The target is a CHRD domain-containing protein from Pedobacter, possibly a single domain of it: MKTLKTIFAVVLTTTFLFTGCKKDKDEVEPDNNKNNYTYLDVTTKITSGKSLVATVVGVNTLSVVLTGEGTSKWIQLYFYIMGTIPTGSFVYLPNIDPRYNPTLHFTGGTINLDIASAHDLTSGTLNISKDGDNYTISLDGKTSRGSVKATYVGKITPQ

The starting design is an 85-residue minibinder: MKAKRIIDDVAEIMYYRKGAELLSAEVIEETDEKIIIDFTFRAKDGKEIYLTLEIEGSHLSIETNDLELAPVGQFQVVFVNDLNQ

Predicted complex (target, then binder):
Amino acid sequence: MKTLKTIFAVVLTTTFLFTGCKKDKDEVEPDNNKNNYTYLDVTTKITSGKSLVATVVGVNTLSVVLTGEGTSKWIQLYFYIMGTIPTGSFVYLPNIDPRYNPTLHFTGGTINLDIASAHDLTSGTLNISKDGDNYTISLDGKTSRGSVKATYVGKITPQ
Amino acid sequence: MKAKRIIDDVAEIMYYRKGAELLSAEVIEETDEKIIIDFTFRAKDGKEIYLTLEIEGSHLSIETNDLELAPVGQFQVVFVNDLNQ
């Protein structure tokens, strides 16, 4: 009764237009297309965005956190050598890789499932754009356990 | 900001994410404006990891002898306050 892959309500794996049964409310859910992430066949609503700049061994690093609905659910995205939220297209590369370039790469991401369980990205593409005070973030990544896709449109509040 | 809560959260993150055991945590400073805590962990391979965490306002600074551990400390420690909201 638990397996996420057999839950008939999960129809969003490849495209959000793929609703199969027309009773899926069809209508489709604009909120699912804007502010959510899907990981291991579970879709989680994203309720807010935050950012924090930290200095780690003398180097500025930026975290962007997309907070999910529920306890301890979030996606955290990391940029090395970065003090403000960038815009553009970024590909995952570890910060210790000498090819790391803050205009081309982001250095990590973590999908938190609960306080004791989190999964790290091993690859991915991240797009960030800004219109006024609103950011649009799109993540398409992978962990060792599977794919994650996230989209968020909204403010990102600096901490 | 309560240093005890930060210590507990950092220790929990280091334990679950890196298998590191907290050996000591010393509050160097805790004022309304700045918190400084020195941690010593023992990694799974027996090496000691030193981590100094400084929070001043909303800014977090981390010094450590293990740069591969720093990304974990950075992203987990940075959201100590968010985990408790």

The site consists of β-strands and adjoining loops. Leu60 and Ile62, in the binder's fourth strand, pair backbone to backbone with the target segment from Thr55 to Val57, and binder Leu67 rests against target Val57. From the binder's first helix, Tyr16 contacts target Ala116, while Arg17 lies against target Ala118 and forms a salt bridge with target Asp120. All structures and outcomes here are computed, and none rests on a binding measurement.

The first candidate is His59→Arg + Ile62→Tyr, in the pairing strand. His59 contacts target Ala54 and hydrogen-bonds to Thr55, and Ile62 lies against target Val56. Predicted binding is greatly reduced, and the starting design remains the running best. The candidate cannot be placed reliably on the target, so its contacts are unknown. Larger side chains may obstruct strand pairing, but neither edit can be singled out.

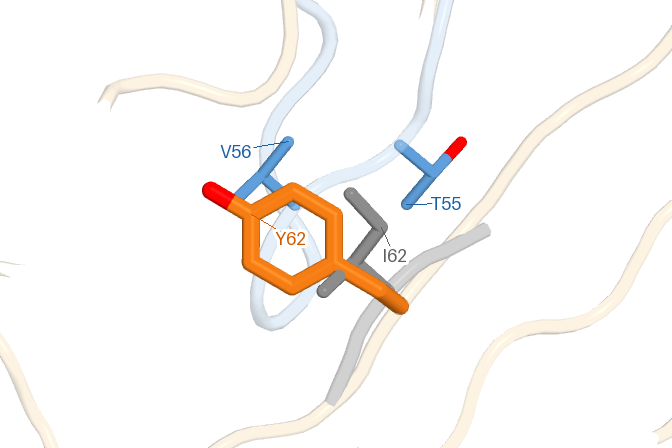
Ile62→Tyr is overlaid on the earlier pose, with the old side chain gray, the new one orange, and target Thr55 and Val56 blue. These views use one predicted model apiece and draw its polar contacts as dashes; the text counts only contacts that most of the models share.

Ser61→Asp + Phe75→Met changes a strand serine that grazes target Thr55 and a second-helix phenylalanine with no persistent target contact. The pair is predicted to stabilize the complex, and both edits enter the running best. Asp61 sits more closely against target Thr55, while Met75 makes no lasting contact. Binder Leu69 gains contact with target Thr61, and binder Ala70 with target Tyr78, suggesting that the second helix seats better.

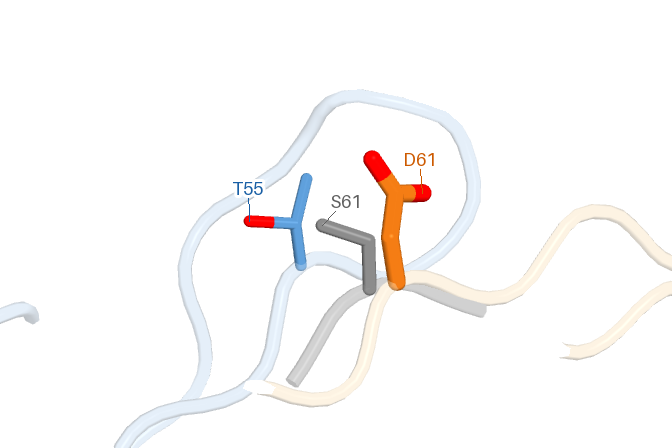
Ser61→Asp is shown beside target Thr55.

In Tyr16→Glu + Gln74→Arg, the original tyrosine contacts target Ala116, and the glutamine, in the second helix, brushes target Gln76, Tyr78, Asn112 and Ala118. This candidate is predicted to bind much worse and is dropped. Arg74 hydrogen-bonds to target Asn112, but Glu16 scarcely reaches target Ala116. The binder moves, giving up its recent contacts with target Thr61 and Tyr78. Either the lost aromatic surface or the new charges could be responsible.

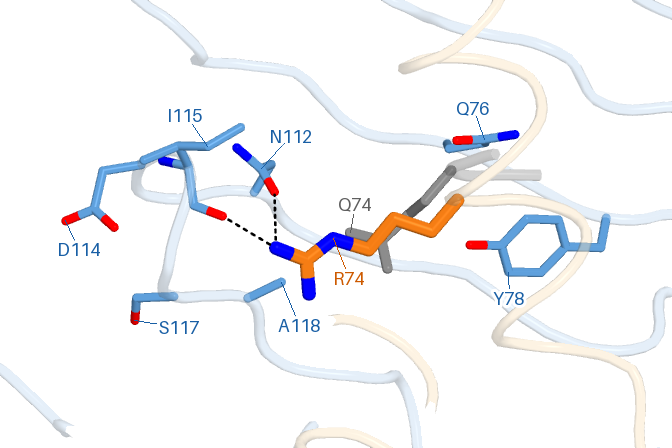
Gln74→Arg is shown among target residues including Gln76, Tyr78, Asn112 and Ala118.

Leu69→Tyr replaces a second-helix leucine nestled against target Val56, Thr61 and Asn95. The edit is predicted to destabilize the complex severely, so leucine stays. Tyr69 finds no stable partner on the target. Binder Ala70 also leaves target Tyr78, and binder Gln76 loses a hydrogen bond to the backbone of target Val53. The space that holds a branched aliphatic group probably cannot accept a long, rigid ring.

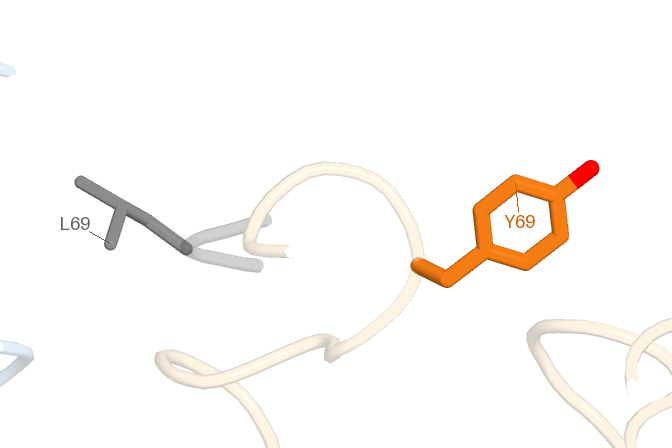
Leu69→Tyr is shown with the old binder overlaid on the new pose and no target residue near enough to draw.

Val72→Leu lengthens a side chain one helical turn further on, where valine only just reaches target Val56. Predicted binding is improved, and Leu72 is carried forward. The leucine now rests against target Val56, as does binder Ile62, so the extra carbon plausibly fills a hydrophobic gap. Binder Gln74 gains a hydrogen bond to the backbone of target Ile115. The gain comes even though binder Glu68 approaches the like charge of target Asp120.

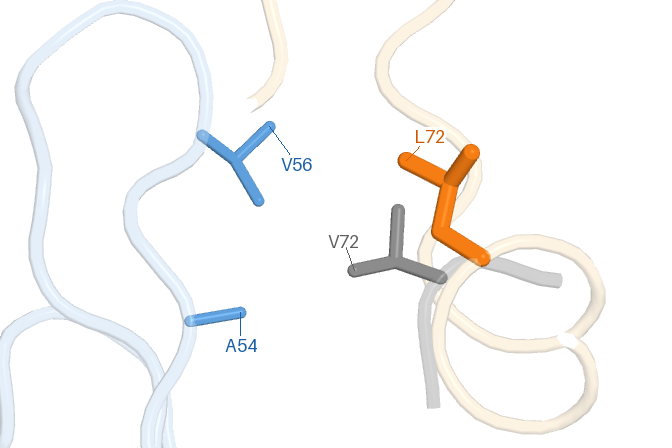
Val72→Leu is shown with target Ala54 and Val56.

Ala70→Phe + Asn81→His alters both ends of the second helix. Ala70 lies against target Tyr78 and hydrogen-bonds to it through its own backbone, while Asn81 skims target Lys50 and Trp74. The candidate is predicted to bind far worse, and neither edit is kept. Phe70 contacts target Asp120 instead, His81 has no regular partner, and the hydrogen bond to target Ile115 disappears. A phenyl ring may be too large for the close approach that alanine allows.

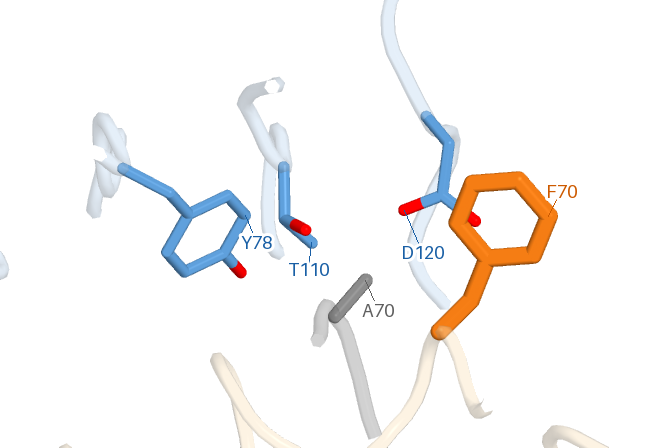
Ala70→Phe is shown with target Tyr78, Thr110 and Asp120.

Gln74→Met + Met75→Phe replaces a glutamine that hydrogen-bonds to target Asn112 and the Ile115 backbone, along with a methionine that has no lasting target contact. Predicted binding is sharply reduced, leaving the running best unchanged. Met74 brushes target Gln76 and Tyr78, and Phe75 grazes that same glutamine. The binder is displaced, separating its His59 from target Val53 and its Leu69 from target Val56. The cost could lie in the lost hydrogen bonds, the restored ring, or both.

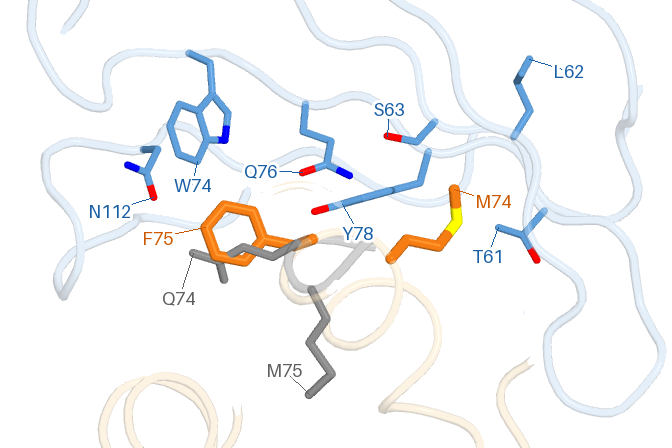
Gln74→Met + Met75→Phe is shown near target Trp74, Gln76, Tyr78 and Asn112, with the old binder overlaid on the new pose.

Met75→Phe + Asn81→His involves little direct contact, only the light touch of Asn81 on target Lys50 and Trp74. Together the edits are predicted to destabilize the complex greatly, and they are discarded. Neither new residue engages the target, yet the binder repositions and loses contacts with target Val53, Tyr78 and Ile115. An indirect effect on the placement of the helix seems likely.

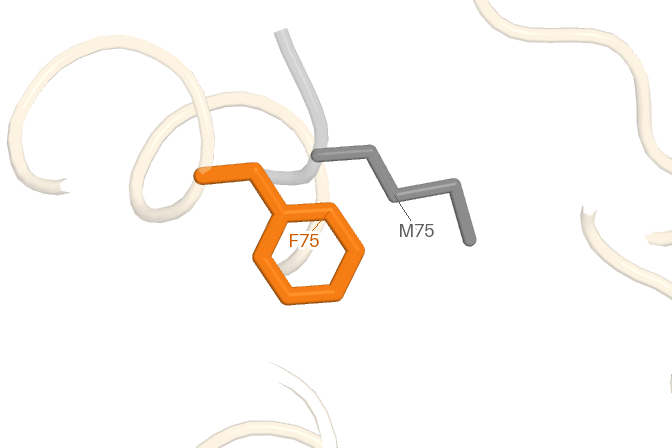
Met75→Phe is shown with no target residue within drawing distance.

Ala70→Phe + Met75→Phe puts rings in place of the alanine against target Tyr78 and the methionine that lacks a target partner. Predicted binding is reduced, and the running best stands. Neither phenylalanine holds a target contact. In an altered pose, binder Glu68 meets target Ile96 and binder Gln74 meets target Trp74. These gains apparently do not offset the contacts lost with target Tyr78, Val53 and Gln159.

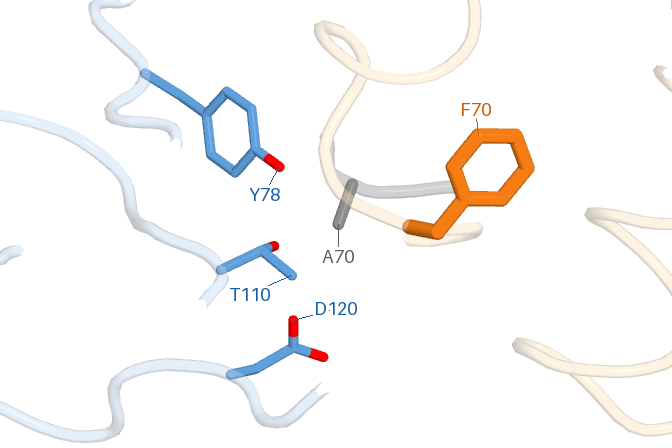
Ala70→Phe is shown in relation to target Tyr78, Thr110 and Asp120.

Met75→Phe is next made alone, at a position without sustained target contact. The candidate is predicted to bind much worse, so methionine is retained. Phe75 likewise has no target partner, but binder Ser58 parts from target Gln159 and binder His59 from target Val53. This isolates a preference for methionine that direct contacts do not explain. Its flexible chain may let the helix settle within the binder in a way that a ring does not.

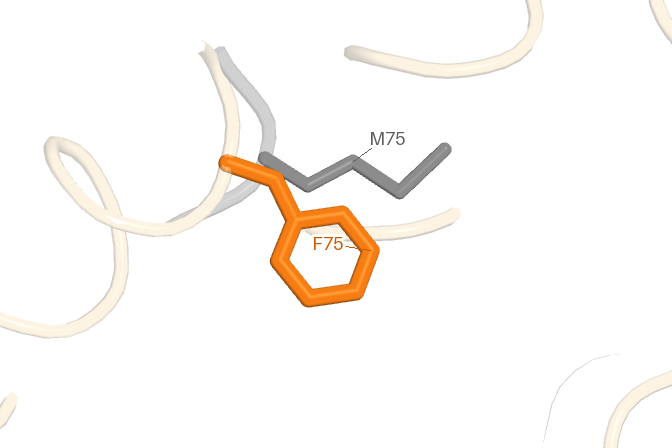
The single edit Met75→Phe is shown with no target residue close enough to include.

Leu69→Phe exchanges the leucine against target Val56, Thr61 and Asn95 for a nonpolar aromatic residue. It is predicted to destabilize the complex and is not adopted. Phe69 keeps none of those contacts, the binder moves, and its Ala70 backbone loses the hydrogen bond to target Tyr78. Because tyrosine also disengages here, ring shape is a likelier shared cause than the tyrosine hydroxyl.

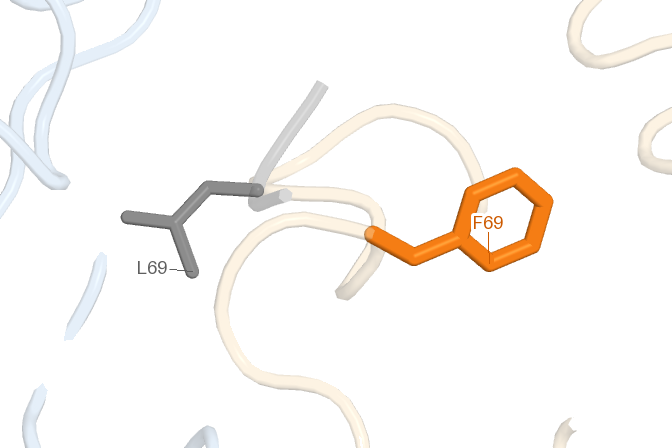
Leu69→Phe is shown with the old binder superposed on the new pose and no target residue in drawing range.

Glu12→Asp + Ala70→Gly shortens a first-helix glutamate that grazes target Ile115 and removes the methyl group lying against target Tyr78. Predicted binding is reduced, and both edits are set aside. Asp12 has no regular target contact. Gly70 keeps the backbone hydrogen bond to target Tyr78 but loses the nonpolar contact. With the phenylalanine candidates, this suggests that a small side chain suits position 70, although the position is not varied alone. Glycine may also loosen the helix.

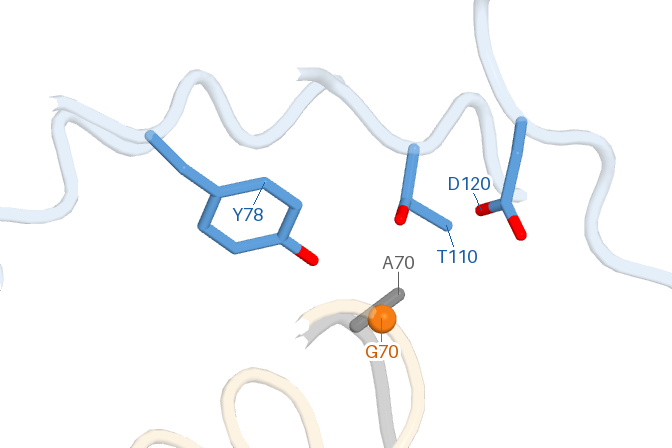
Ala70→Gly is shown with target Tyr78, Thr110 and Asp120, the old binder overlaid on the new pose.

Asp9→Val + Gln74→Met replaces a first-helix aspartate with no persistent target contact and the glutamine that hydrogen-bonds to target Asn112 and Ile115. This candidate is predicted to bind better and becomes the running best. Val9 does not engage the target, Met74 only brushes target Gln76, Asn112 and Ile115, and binder Ala70 loses its hydrogen bond to target Tyr78. The contacts do not explain the gain, and neither edit can take sole credit. The result does suggest that phenylalanine was the main liability in Gln74→Met + Met75→Phe.

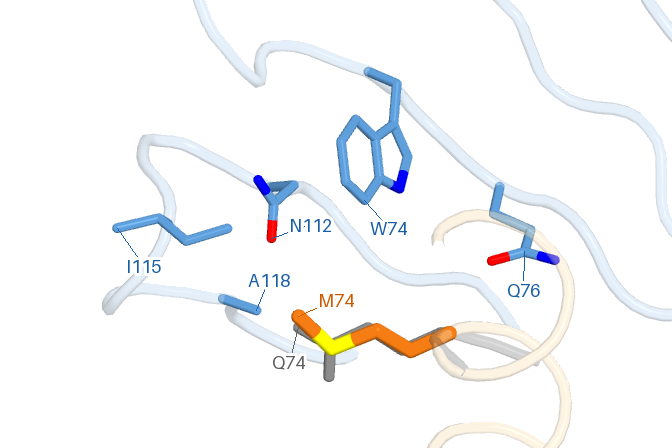
Gln74→Met is shown with target Trp74, Gln76, Asn112, Ile115 and Ala118.

In Glu63→Ser + Ala70→Phe, the original strand glutamate lightly touches target Val57 and Gly58, and the alanine still rests on target Tyr78. Predicted binding is greatly reduced, so the candidate is dropped. Ser63 grazes target Val57, and Phe70 now lies on target Val56. The displaced binder loses hydrogen bonds from its His59 to target Val53 and from its Leu67 backbone to target Asn95. Again, a ring at position 70 appears not to fit against the target tyrosine.

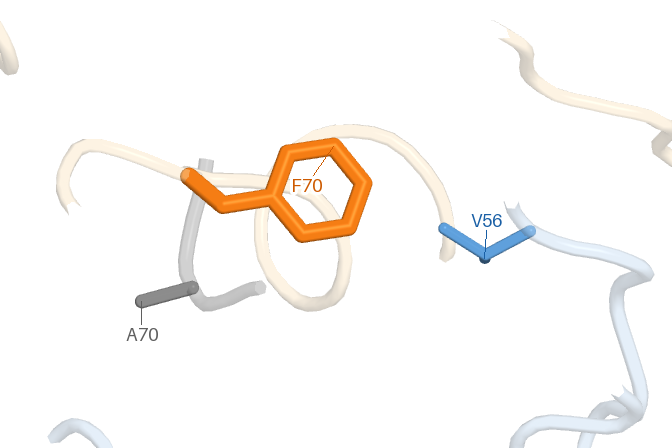
Ala70→Phe is shown beside target Val56, with the old binder superposed on the new pose.

Leu67→Asp + Leu72→Ala changes two leucines. Leu67, in the loop before the second helix, covers target Val57 and Ile96 and bonds through its backbone to target Asn95, while Leu72 contacts target Val56. The pair is predicted to destabilize the complex strongly, and both leucines stay. Asp67 disengages and Ala72 hardly reaches target Val56. The binder reorients and gains hydrogen bonds to target Ala118 and Lys50, which presumably cannot repay the loss of buried hydrophobic surface.

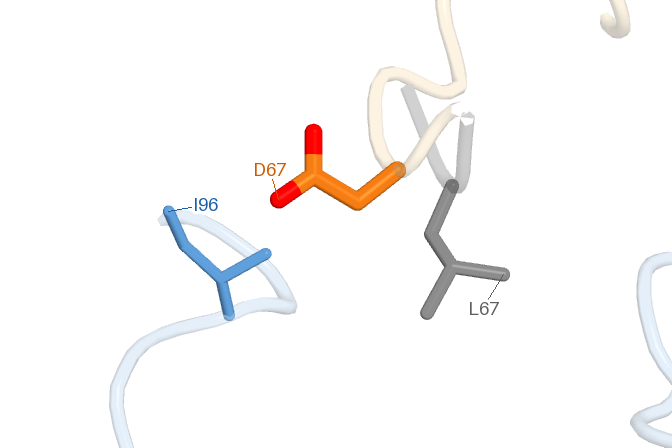
Leu67→Asp is shown near target Ile96, with the old binder overlaid on the new pose.

Leu60→Met + Glu63→Asn returns to the strand, where Leu60 pairs with the backbone of target Thr55 and Glu63 skims target Val57 and Gly58. The candidate is predicted to bind worse and is not carried forward. Met60 preserves the pairing, and Asn63 still grazes target Val57. However, binder Ser58 loses its close fit to target Gln159, and binder Gln76 its hydrogen bond to target Val53, perhaps through small adjustments around the strand.

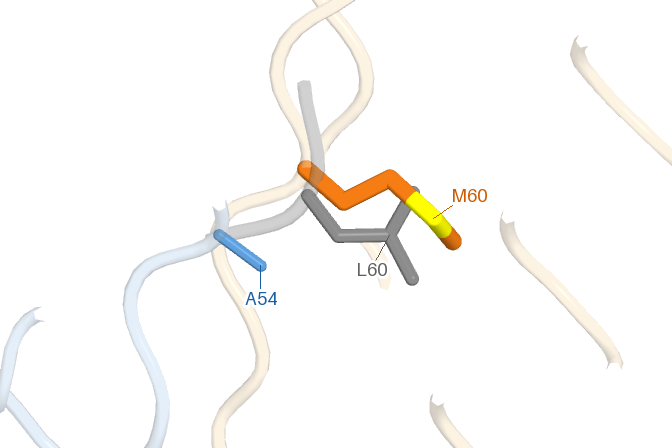
Leu60→Met is shown beside target Ala54.

Leu69→Lys + Gln76→Phe replaces the leucine against target Val56, Thr61 and Asn95, and a second-helix glutamine that contacts target Leu52 and hydrogen-bonds to the Val53 backbone. Predicted binding is severely reduced, and the running best is kept. Neither new residue holds on to the target, the binder moves, and its Arg17 loses the salt bridge to target Asp120. Lysine probably resists burial beside valine, and a phenyl ring cannot replace an amide's hydrogen bond, so either edit may contribute.

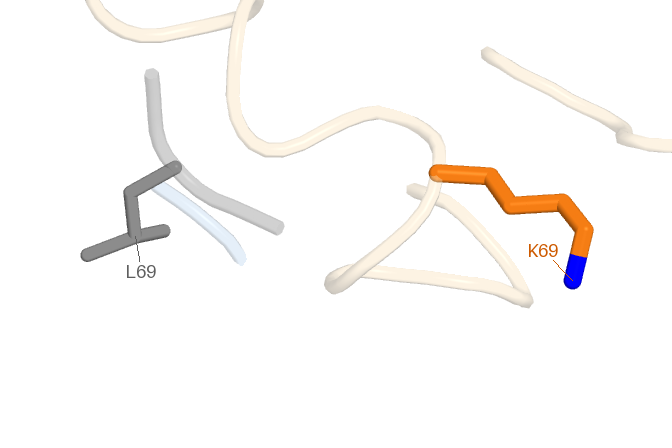
Leu69→Lys is shown with the old binder overlaid on the new pose and no target residue near enough to appear.

The best design overall carries Asp9→Val + Ser61→Asp + Val72→Leu + Gln74→Met + Phe75→Met. Its interface is modelled with confidence, and it is predicted to bind far better than the starting design.

Its sequence is: MKAKRIIDVVAEIMYYRKGAELLSAEVIEETDEKIIIDFTFRAKDGKEIYLTLEIEGSHLDIETNDLELAPLGMMQVVFVNDLNQ

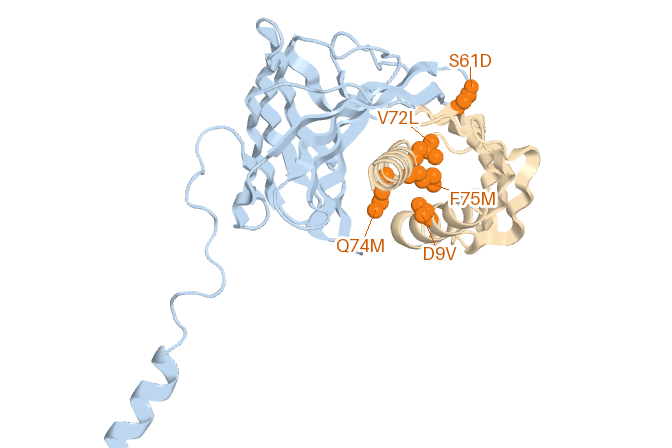
The whole final complex is shown with the target pale blue, the binder pale orange, and side chains that differ from the start as orange spheres.

For this target, the predictions favor a binder strand that pairs with target Thr55 and Val57 through positions 60 and 62, with His59 hydrogen-bonding alongside. Around it they favor aliphatic side chains: Ile62, Leu69 and Leu72 against target Val56, and Leu67 over target Val57 and Ile96. A small alanine at binder position 70 appears to suit target Tyr78, and binder Val77 and Val80 extend the interface to target Trp74 and Gln159. Polar links join binder Arg17 to target Asp120, binder Ser58 to target Gln159, and binder Gln76 to the backbone of target Val53. Methionine is favored at binder position 75 despite having no steady partner on the target, whereas Val9, Asp61 and Met74 are supported only in combination with other edits.

The predictions most clearly disfavor aromatic rings at binder position 69 and phenylalanine at 75. Paired edits also argue, less directly, against phenylalanine or glycine at 70, charge at 67 or 69, alanine at 72, phenylalanine at 76, and bulkier residues at 59 and 62.